The target was a helix-turn-helix domain protein from Bacteroidales.

Target sequence: MENKSLGMIIREERKKKSLTQAQLGRLIGLKESRVSKIEHGAPITPEVASFILGKMGSALQINVVDKSGFNSEESDFVVSVINNFADEKKVPLTQAYSYIVTFKGMDFLRQYQDIEKTLSNQEIVNDVSRVCANNGGRL

Starting minibinder sequence: SKTPEEIVDDYFGLVITLKALLTALENSPKRNSPLIARQKRILRRLIREYTANYKEAVRRAAQ

The two are predicted to dock like this:
């Protein structure tokens, strides 16, 4: 949801690798206090962030995405889920579209697509149904 | 459920989302499948209906 700073990305990767700030400092040639400042928002360039992540065995990837659009993989997935939702809930497809878009189910699918794709159709429909209900939906 | 302006914003968001999905389906490698074709027809109908609702919401908010 919220954009992460480069420092926050470094902190999360450090923790994933089970390193202390002191250990990271030794890897990159900085004092622990400087690592702490970087992680809390001291300005660094993407090039410096890439160097630090590289010392932990990771790479920095920066992507520009269209906030309003769907890529082909997203659209195919969303359409399949909405069709399965309509079938499982025994409602017309138009009602399923209206319901899912109105009550934040579309936003959920777009945000969590990578996780939801690993689940069964029934699990996905149950997740969408719960999200919509929690956002005021009544089918 | 609230102010006229919030109703306008809600319908705008719905229309933009449905249009974006329709555009993506029109460019899908599977765009000619019977499933996708049916979905596109449904989306076009919903876009018309929600666009009409949006325009009405704008008129009411302007009054």
């Amino acid at each position: 949801m919220e954009n992460k700073s480069l420092g926050m990305i470094i902190r999360e990767e450090r923790k994933k690798k089970s390193l202390t700030q002191a250990q990271l400092g030794r890897l990159i040639g900085l004092k622990e206090s400087r690592v702490s400042k970087i992680e809390h928002g001291a300005p660094i360039t993407p090039e410096v962030a890439s160097f630090i992540l590289g010392k932990m065995g990771s790479a920095l990837q920066i992507n520009v995405v269209d906030k309003s659009g769907f890529n082909s993989e997203e659209s195919d997935f969303v359409v399949s889920v909405i069709n399965n939702f309509a079938d499982e809930k025994k409602v017309p497809l138009t009602q399923a579209y209206s319901y899912i878009v109105t009550f934040k189910g579309m936003d959920f699918l777009r945000q969590y697509q990578d996780i939801e794709k690993t689940l069964s159709n029934q699990e996905i429909v149950n997740d969408v149904s719960r999200v919509c209900a929690n956002n005021g939906g009544r089918l | 459920s609230k102010t006229p302006e919030e109703i306008v914003d809600d319908y705008f968001g719905l229309v933009i989302t449905l249009k974006a999905l329709l555009t993506a389906l029109e460019n899908s490698p599977k765009r000619n499948s019977p499933l996708i074709a049916r979905q596109k027809r449904i989306l076009r109908r919903l876009i018309r209906e929600y666009t009409a609702n949006y325009k009405e919401a704008v008129r009411r908010a302007a009054q």

All structures and binding changes described here were predicted computationally, not measured.

## Variant 1

The binder received Ala24 to Leu, Leu35 to Phe and Arg38 to Ile. Ala24, in its first helix, had rested on target Phe70. In its second helix, Leu35 and Arg38 had grazed target Asn83, and Arg38 also Leu93. Predicted affinity decreased sharply from the starting baseline. No reliable binding pose emerged, so contacts could not explain the loss.

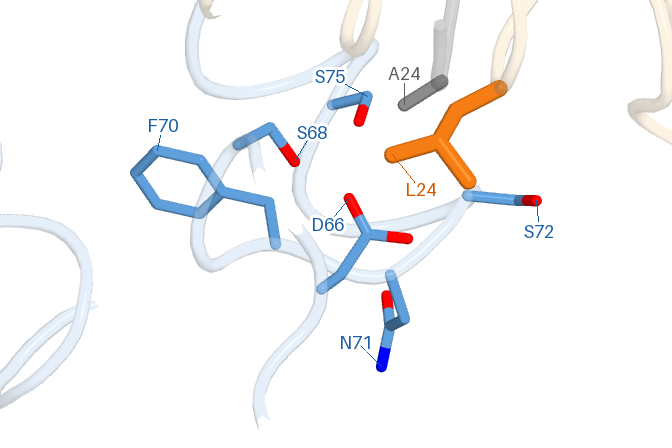
Ala24 to Leu near target Phe70, Asn71 and Ser72, with the old side chain gray, the new one orange and target residues blue. Only one of the repeated predictions is pictured each time, with dashes for its possible hydrogen bonds; the text counts only contacts that most of the models share.

## Variant 2

Gln39 to Asn shortened a second-helix residue that had contacted target Val79 and hydrogen-bonded to Tyr97. A large predicted gain made this the baseline. Asn39 kept Val79 and hydrogen-bonded to target Ser80 and to both the side chain and backbone of Asp76. The pose shifted, bringing binder Leu14 and Leu18 against target Tyr97. The shorter amide probably suited these polar partners while leaving the tyrosine to the first helix.

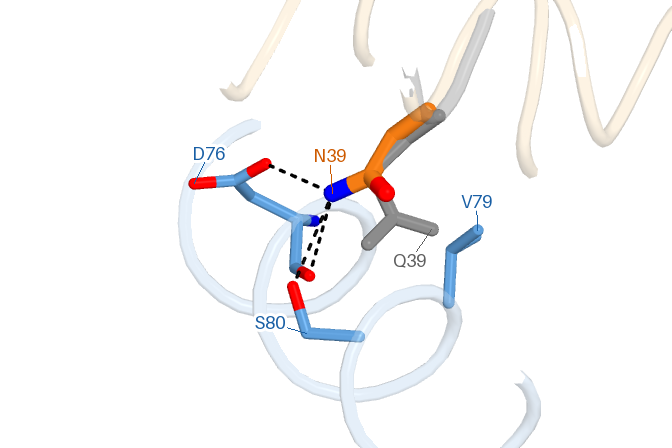
Gln39 to Asn beside target Asp76, Val79 and Ser80, with the old binder overlaid on the new pose.

## Variant 3

Leu21 to Asn, Ser28 to His and Leu35 to Ser were combined. Leu21 had packed against target Phe70, Ser75 and Val78, loop residue Ser28 had brushed Ser72, and Leu35 had met Asp76. The predicted loss was large. Although His28 hydrogen-bonded to target Glu73, Asn21 retained only Ser75, and Ser35 scarcely reached Asp76. Binder Thr17, Ala20 and Ala24 also left Phe70, suggesting that polar bonds could not replace packing around that ring.

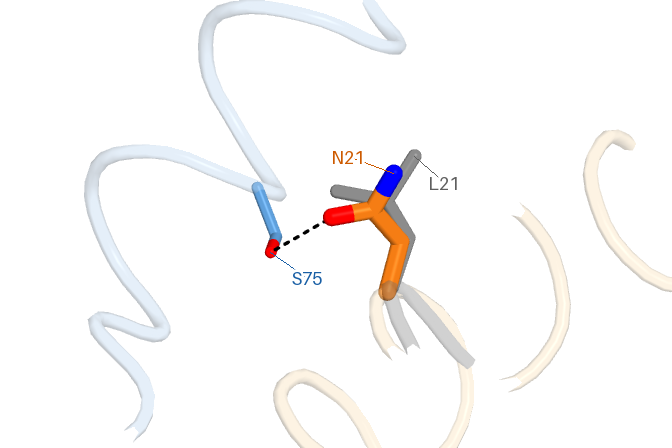
Leu21 to Asn beside target Ser75, with the old binder overlaid on the new pose.

## Variant 4

This variant carried Leu21 to Met, Ala24 to Leu and Leu43 to Phe. Leu21 and Ala24 had shared target Phe70, while Leu43 had touched Val79. Predicted affinity decreased greatly, and the binder could not be placed reliably. Variant 1 also contained Leu24, so crowding near Phe70 was plausible, though neither variant isolated it.

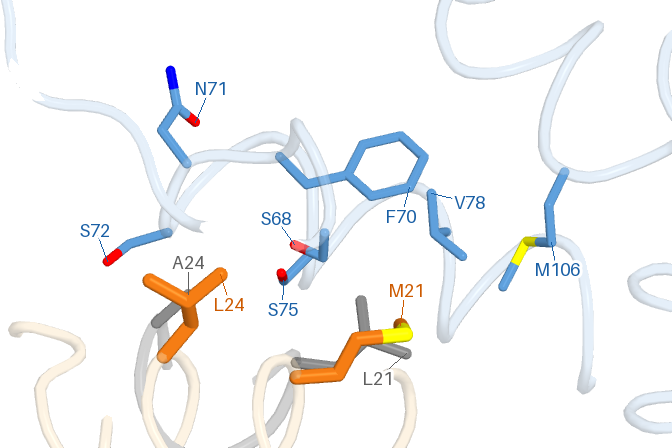
Ala24 to Leu and Leu21 to Met near target Phe70, Ser75 and Val78.

## Variant 5

The mutations were Leu14 to Met, Ile16 to Glu and Tyr50 to Thr. Leu14 had contacted target Tyr97, Ser98 and Val101, Ile16 had no steady partner, and Tyr50 had touched Tyr97 and hydrogen-bonded to the Thr94 backbone. Predicted affinity increased, and all three entered the baseline. Met14 kept Tyr97 and Ser98, Glu16 stayed free, and Thr50 made only faint contact. These contacts did not explain the gain.

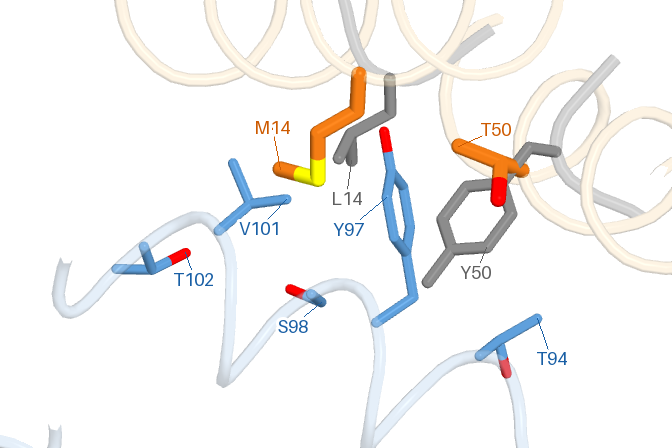
Leu14 to Met and Tyr50 to Thr near target Thr94, Tyr97, Ser98 and Val101.

## Variant 6

Pro29 to His, Leu35 to Arg and Leu43 to Trp altered residues lying near target Ser72, against Asp76 and against Val79, respectively. A predicted loss followed. His29 had no steady contact, Arg35 formed a salt bridge with Asp76, and Trp43 extended to target Ser75, Val78 and Ile82. Binder Leu21 lost Val78 and Leu25 lost Ser75, so the bulky indole may have displaced useful packing.

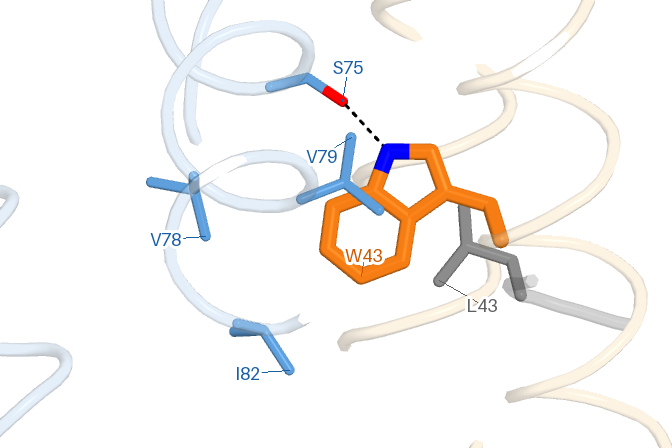
Leu43 to Trp among target Ser75, Val78, Val79 and Ile82.

## Variant 7

Ala24 to Thr was paired with Asn27 to Thr. Ala24 had sat against target Phe70 and Asn71, whereas Asn27 had no lasting contact. Predicted affinity decreased. Thr27 remained free, Thr24 traded Phe70 for target Ser72 and Ser75, and binder Thr17 and Ala20 also lost the ring. As with the leucine variants, position 24 appeared to have little spare room.

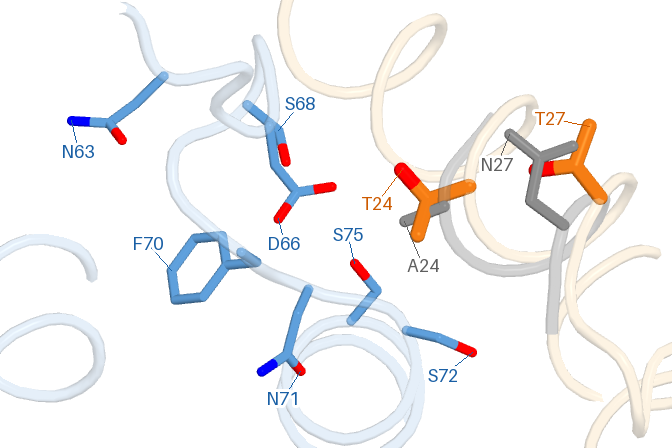
Ala24 to Thr and Asn27 to Thr with target Phe70, Asn71, Ser72 and Ser75.

## Variant 8

Leu21 to Met was tested with Glu49 to Asp. Leu21 had covered target Phe70, Ser75 and Val78, and Glu49 had touched Thr94. Predicted affinity was essentially unchanged, and the baseline stood. Both replacements kept those partners, probably because each preserved the original chemistry, hydrophobic at 21 and acidic at 49.

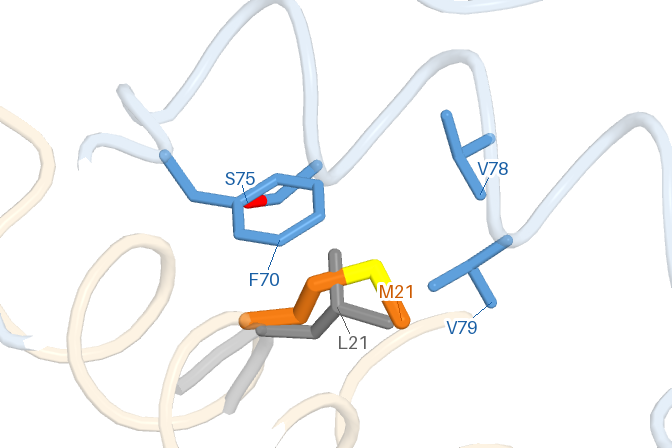
Leu21 to Met beside target Phe70, Ser75, Val78 and Val79.

## Variant 9

Leu21 to Met, on the target's Phe70 patch, was next joined by Ile42 to Trp. Ile42 had bridged target Val79, Asn83 and Leu93. The result was a large predicted loss. Met21 preserved the leucine's contacts, but Trp42 kept only Asn83. Since variant 8 had tolerated Met21, the likelier cause was a tryptophan too large to fit between Val79 and Leu93.

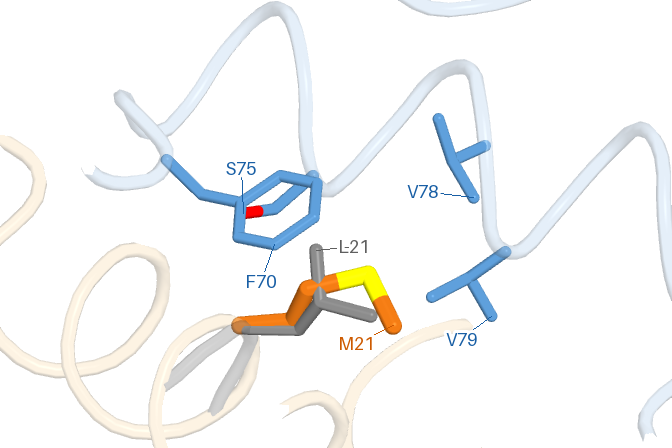
Leu21 to Met near target Phe70, Ser75 and Val78, with the old binder overlaid on the new pose.

## Variant 10

Ile36 to Thr and Arg45 to His changed second-helix residues that had only skimmed target Asp76 and Leu93, respectively. The pair gave a predicted gain and was carried forward. Thr36 hydrogen-bonded to Asp76, His45 settled against Leu93, and binder Glu49 gained a hydrogen bond to target Thr94. A hydroxyl suits a carboxylate and a ring offers packing surface, so either mutation could have contributed.

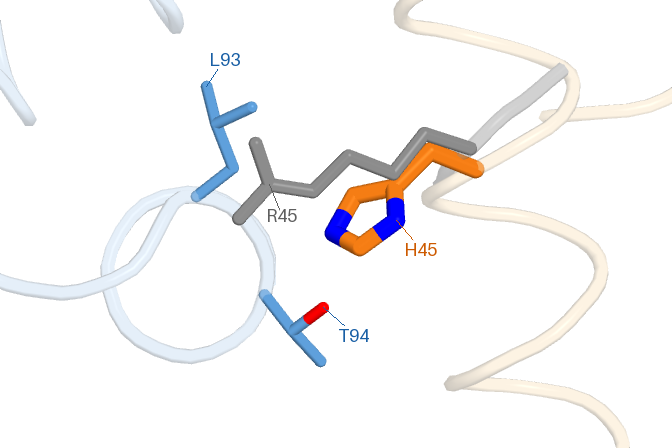
Arg45 to His beside target Leu93 and Thr94.

## Variant 11

In the first helix, Leu18 to Met and Ala20 to Thr replaced residues resting on target Tyr97 and Phe70, respectively. Predicted affinity decreased. Met18 kept Tyr97, but Thr20 moved to target Asp66, Lys67 and Ser68, while binder Thr17 lost Phe70 and Leu21 lost Val78. The branched threonine may have disturbed the close fit around Phe70.

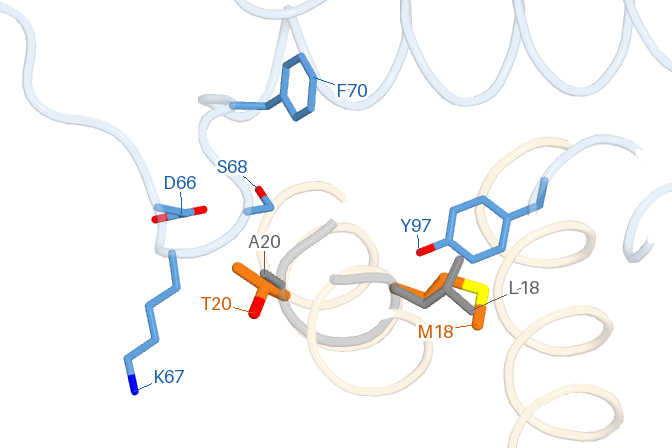
Ala20 to Thr and Leu18 to Met with target Asp66, Lys67, Ser68, Phe70 and Tyr97.

## Variant 12

Val8 to Ile, Leu21 to Met and His45 to Tyr came together. Val8 had no steady partner, Leu21 had occupied the target's Phe70 patch, and His45 had met Leu93. No clear gain or loss was predicted, so the baseline remained. Ile8 stayed free, and Met21 and Tyr45 packed much as before, which probably accounted for the similar result, although binder Glu49 lost its hydrogen bond.

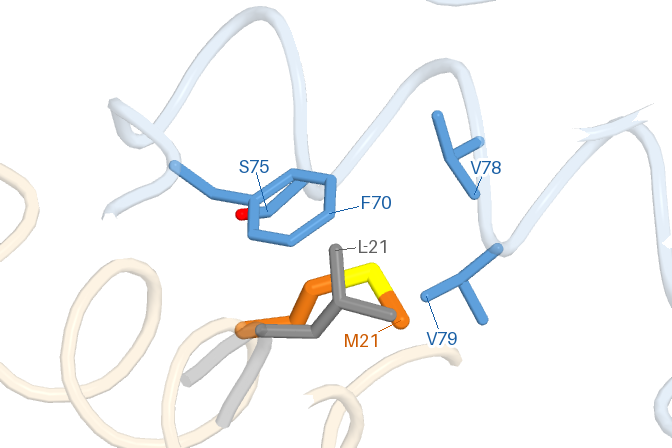
Leu21 to Met with target Phe70, Ser75, Val78 and Val79.

## Variant 13

Asn39 to Phe replaced the amide that had hydrogen-bonded to target Asp76 and Ser80. Predicted affinity decreased steeply. Phe39 lay against Asp76, Val79 and Ser80 without those bonds, and binder Thr36 and Arg38 lost their own bonds to Asp76 and Ser80. The ring probably covered polar groups without satisfying them.

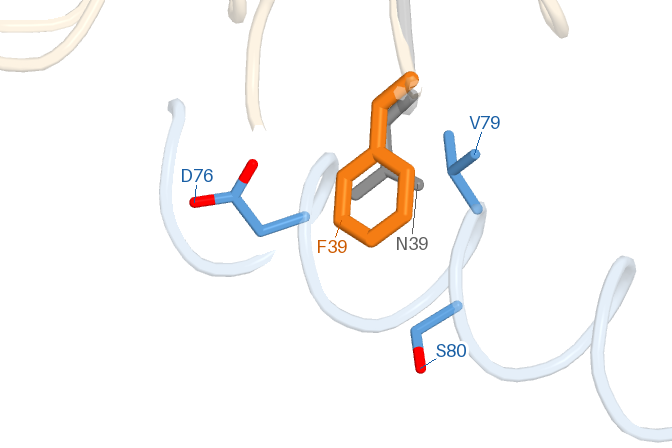
Asn39 to Phe beside target Asp76, Val79 and Ser80.

## Variant 14

Leu25 to Met accompanied Leu46 to Phe. Leu25 had contacted target Ser72, Ser75 and Asp76, and Leu46 had sat among Leu93, Thr94 and Tyr97. A large predicted loss resulted, with no dependable pose. The rigid ring may have crowded its site, but the two mutations could not be separated.

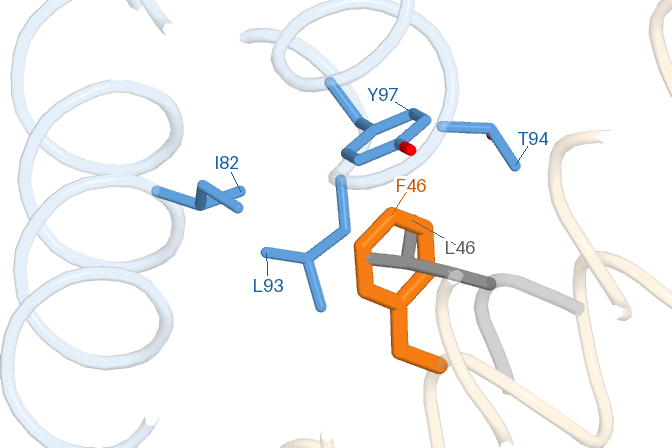
Leu46 to Phe near target Ile82, Leu93, Thr94 and Tyr97.

## Variant 15

Leu35 to Val shortened a side chain in light contact with target Asp76 and Ser80. Predicted affinity held about level, and the mutation was not retained. Val35 made the same glancing contacts, consistent with a peripheral position.

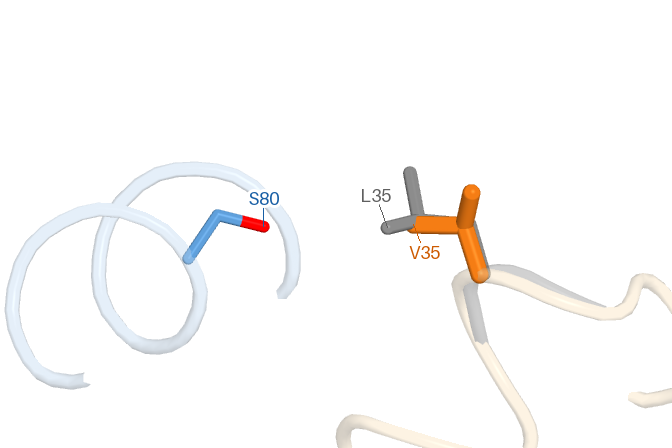
Leu35 to Val near target Ser80.

## Variant 16

Asn39 to Met placed a flexible side chain where the amide had bonded to target Asp76 and Ser80. The predicted loss was large. Met39 touched Val79 and Ser80 without hydrogen bonding, and the bonds from binder Thr36 and Arg38 again disappeared. Together with glutamine and phenylalanine, this suggested that the site required both polarity and short reach.

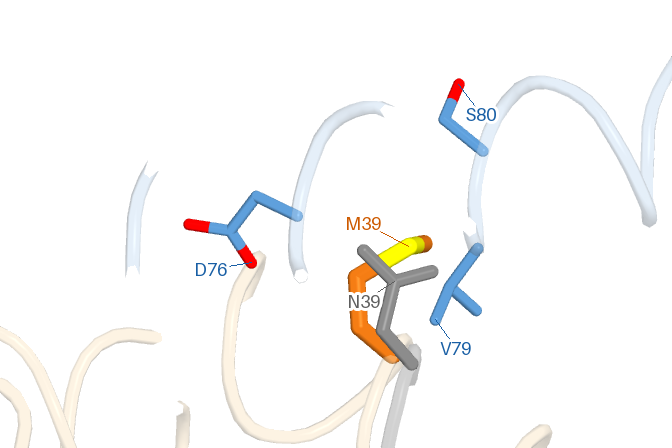
Asn39 to Met beside target Asp76, Val79 and Ser80.

## Variant 17

Leu21 to Phe was combined with Leu43 to Glu. Leu21 had contacted target Phe70, Ser75 and Val78, and Leu43 had lain on Val79. Predicted affinity decreased. Phe21 added Val79 and Glu43 kept it, but binder Thr17, Ala20 and Ala24 all lost Phe70. The larger ring may have pushed them away, or a charge beside valine may have been costly.

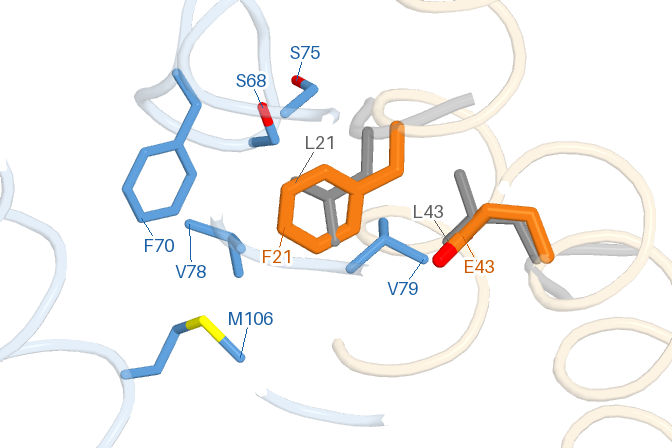
Leu21 to Phe and Leu43 to Glu near target Phe70, Ser75, Val78 and Val79.

## Final design and target preferences

Variant 10 ranked best, with a large predicted gain over the start and a confidently modelled interface. It carried Leu14 to Met, Ile16 to Glu, Ile36 to Thr, Gln39 to Asn, Arg45 to His and Tyr50 to Thr.

Final sequence: SKTPEEIVDDYFGMVETLKALLTALENSPKRNSPLTARNKRILRHLIRETTANYKEAVRRAAQ

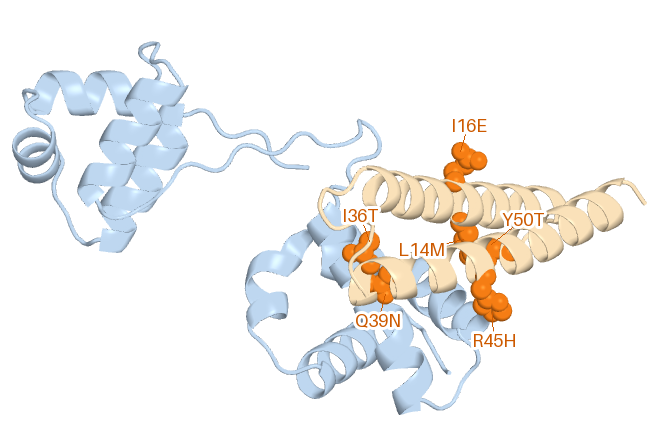
The final complex, with the target pale blue, the binder pale orange and side chains that differ from the start as orange spheres.

The predictions favored a polar center flanked by closely fitted hydrophobic contacts. The clearest preference was for binder Asn39, which hydrogen-bonded to target Asp76 and Ser80 with support from binder Thr36 and Arg38. Around target Phe70, the favored binder residues were alanine at 20 and 24 and leucine or methionine at 21. Aliphatic side chains at binder positions 42, 43 and 46 covered target Val79, Leu93 and Tyr97, with binder Met14 and Leu18 also meeting that tyrosine, and histidine or tyrosine at 45 meeting Leu93.

The predictions argued most directly against longer or nonpolar residues at 39. Combined mutations also suggested avoiding extra bulk at 20 and 24, aromatic rings at 21, 42, 43 and 46, and polar or charged groups at 21 and 43. Added contacts did not yield a predicted gain when packing around target Phe70 was lost.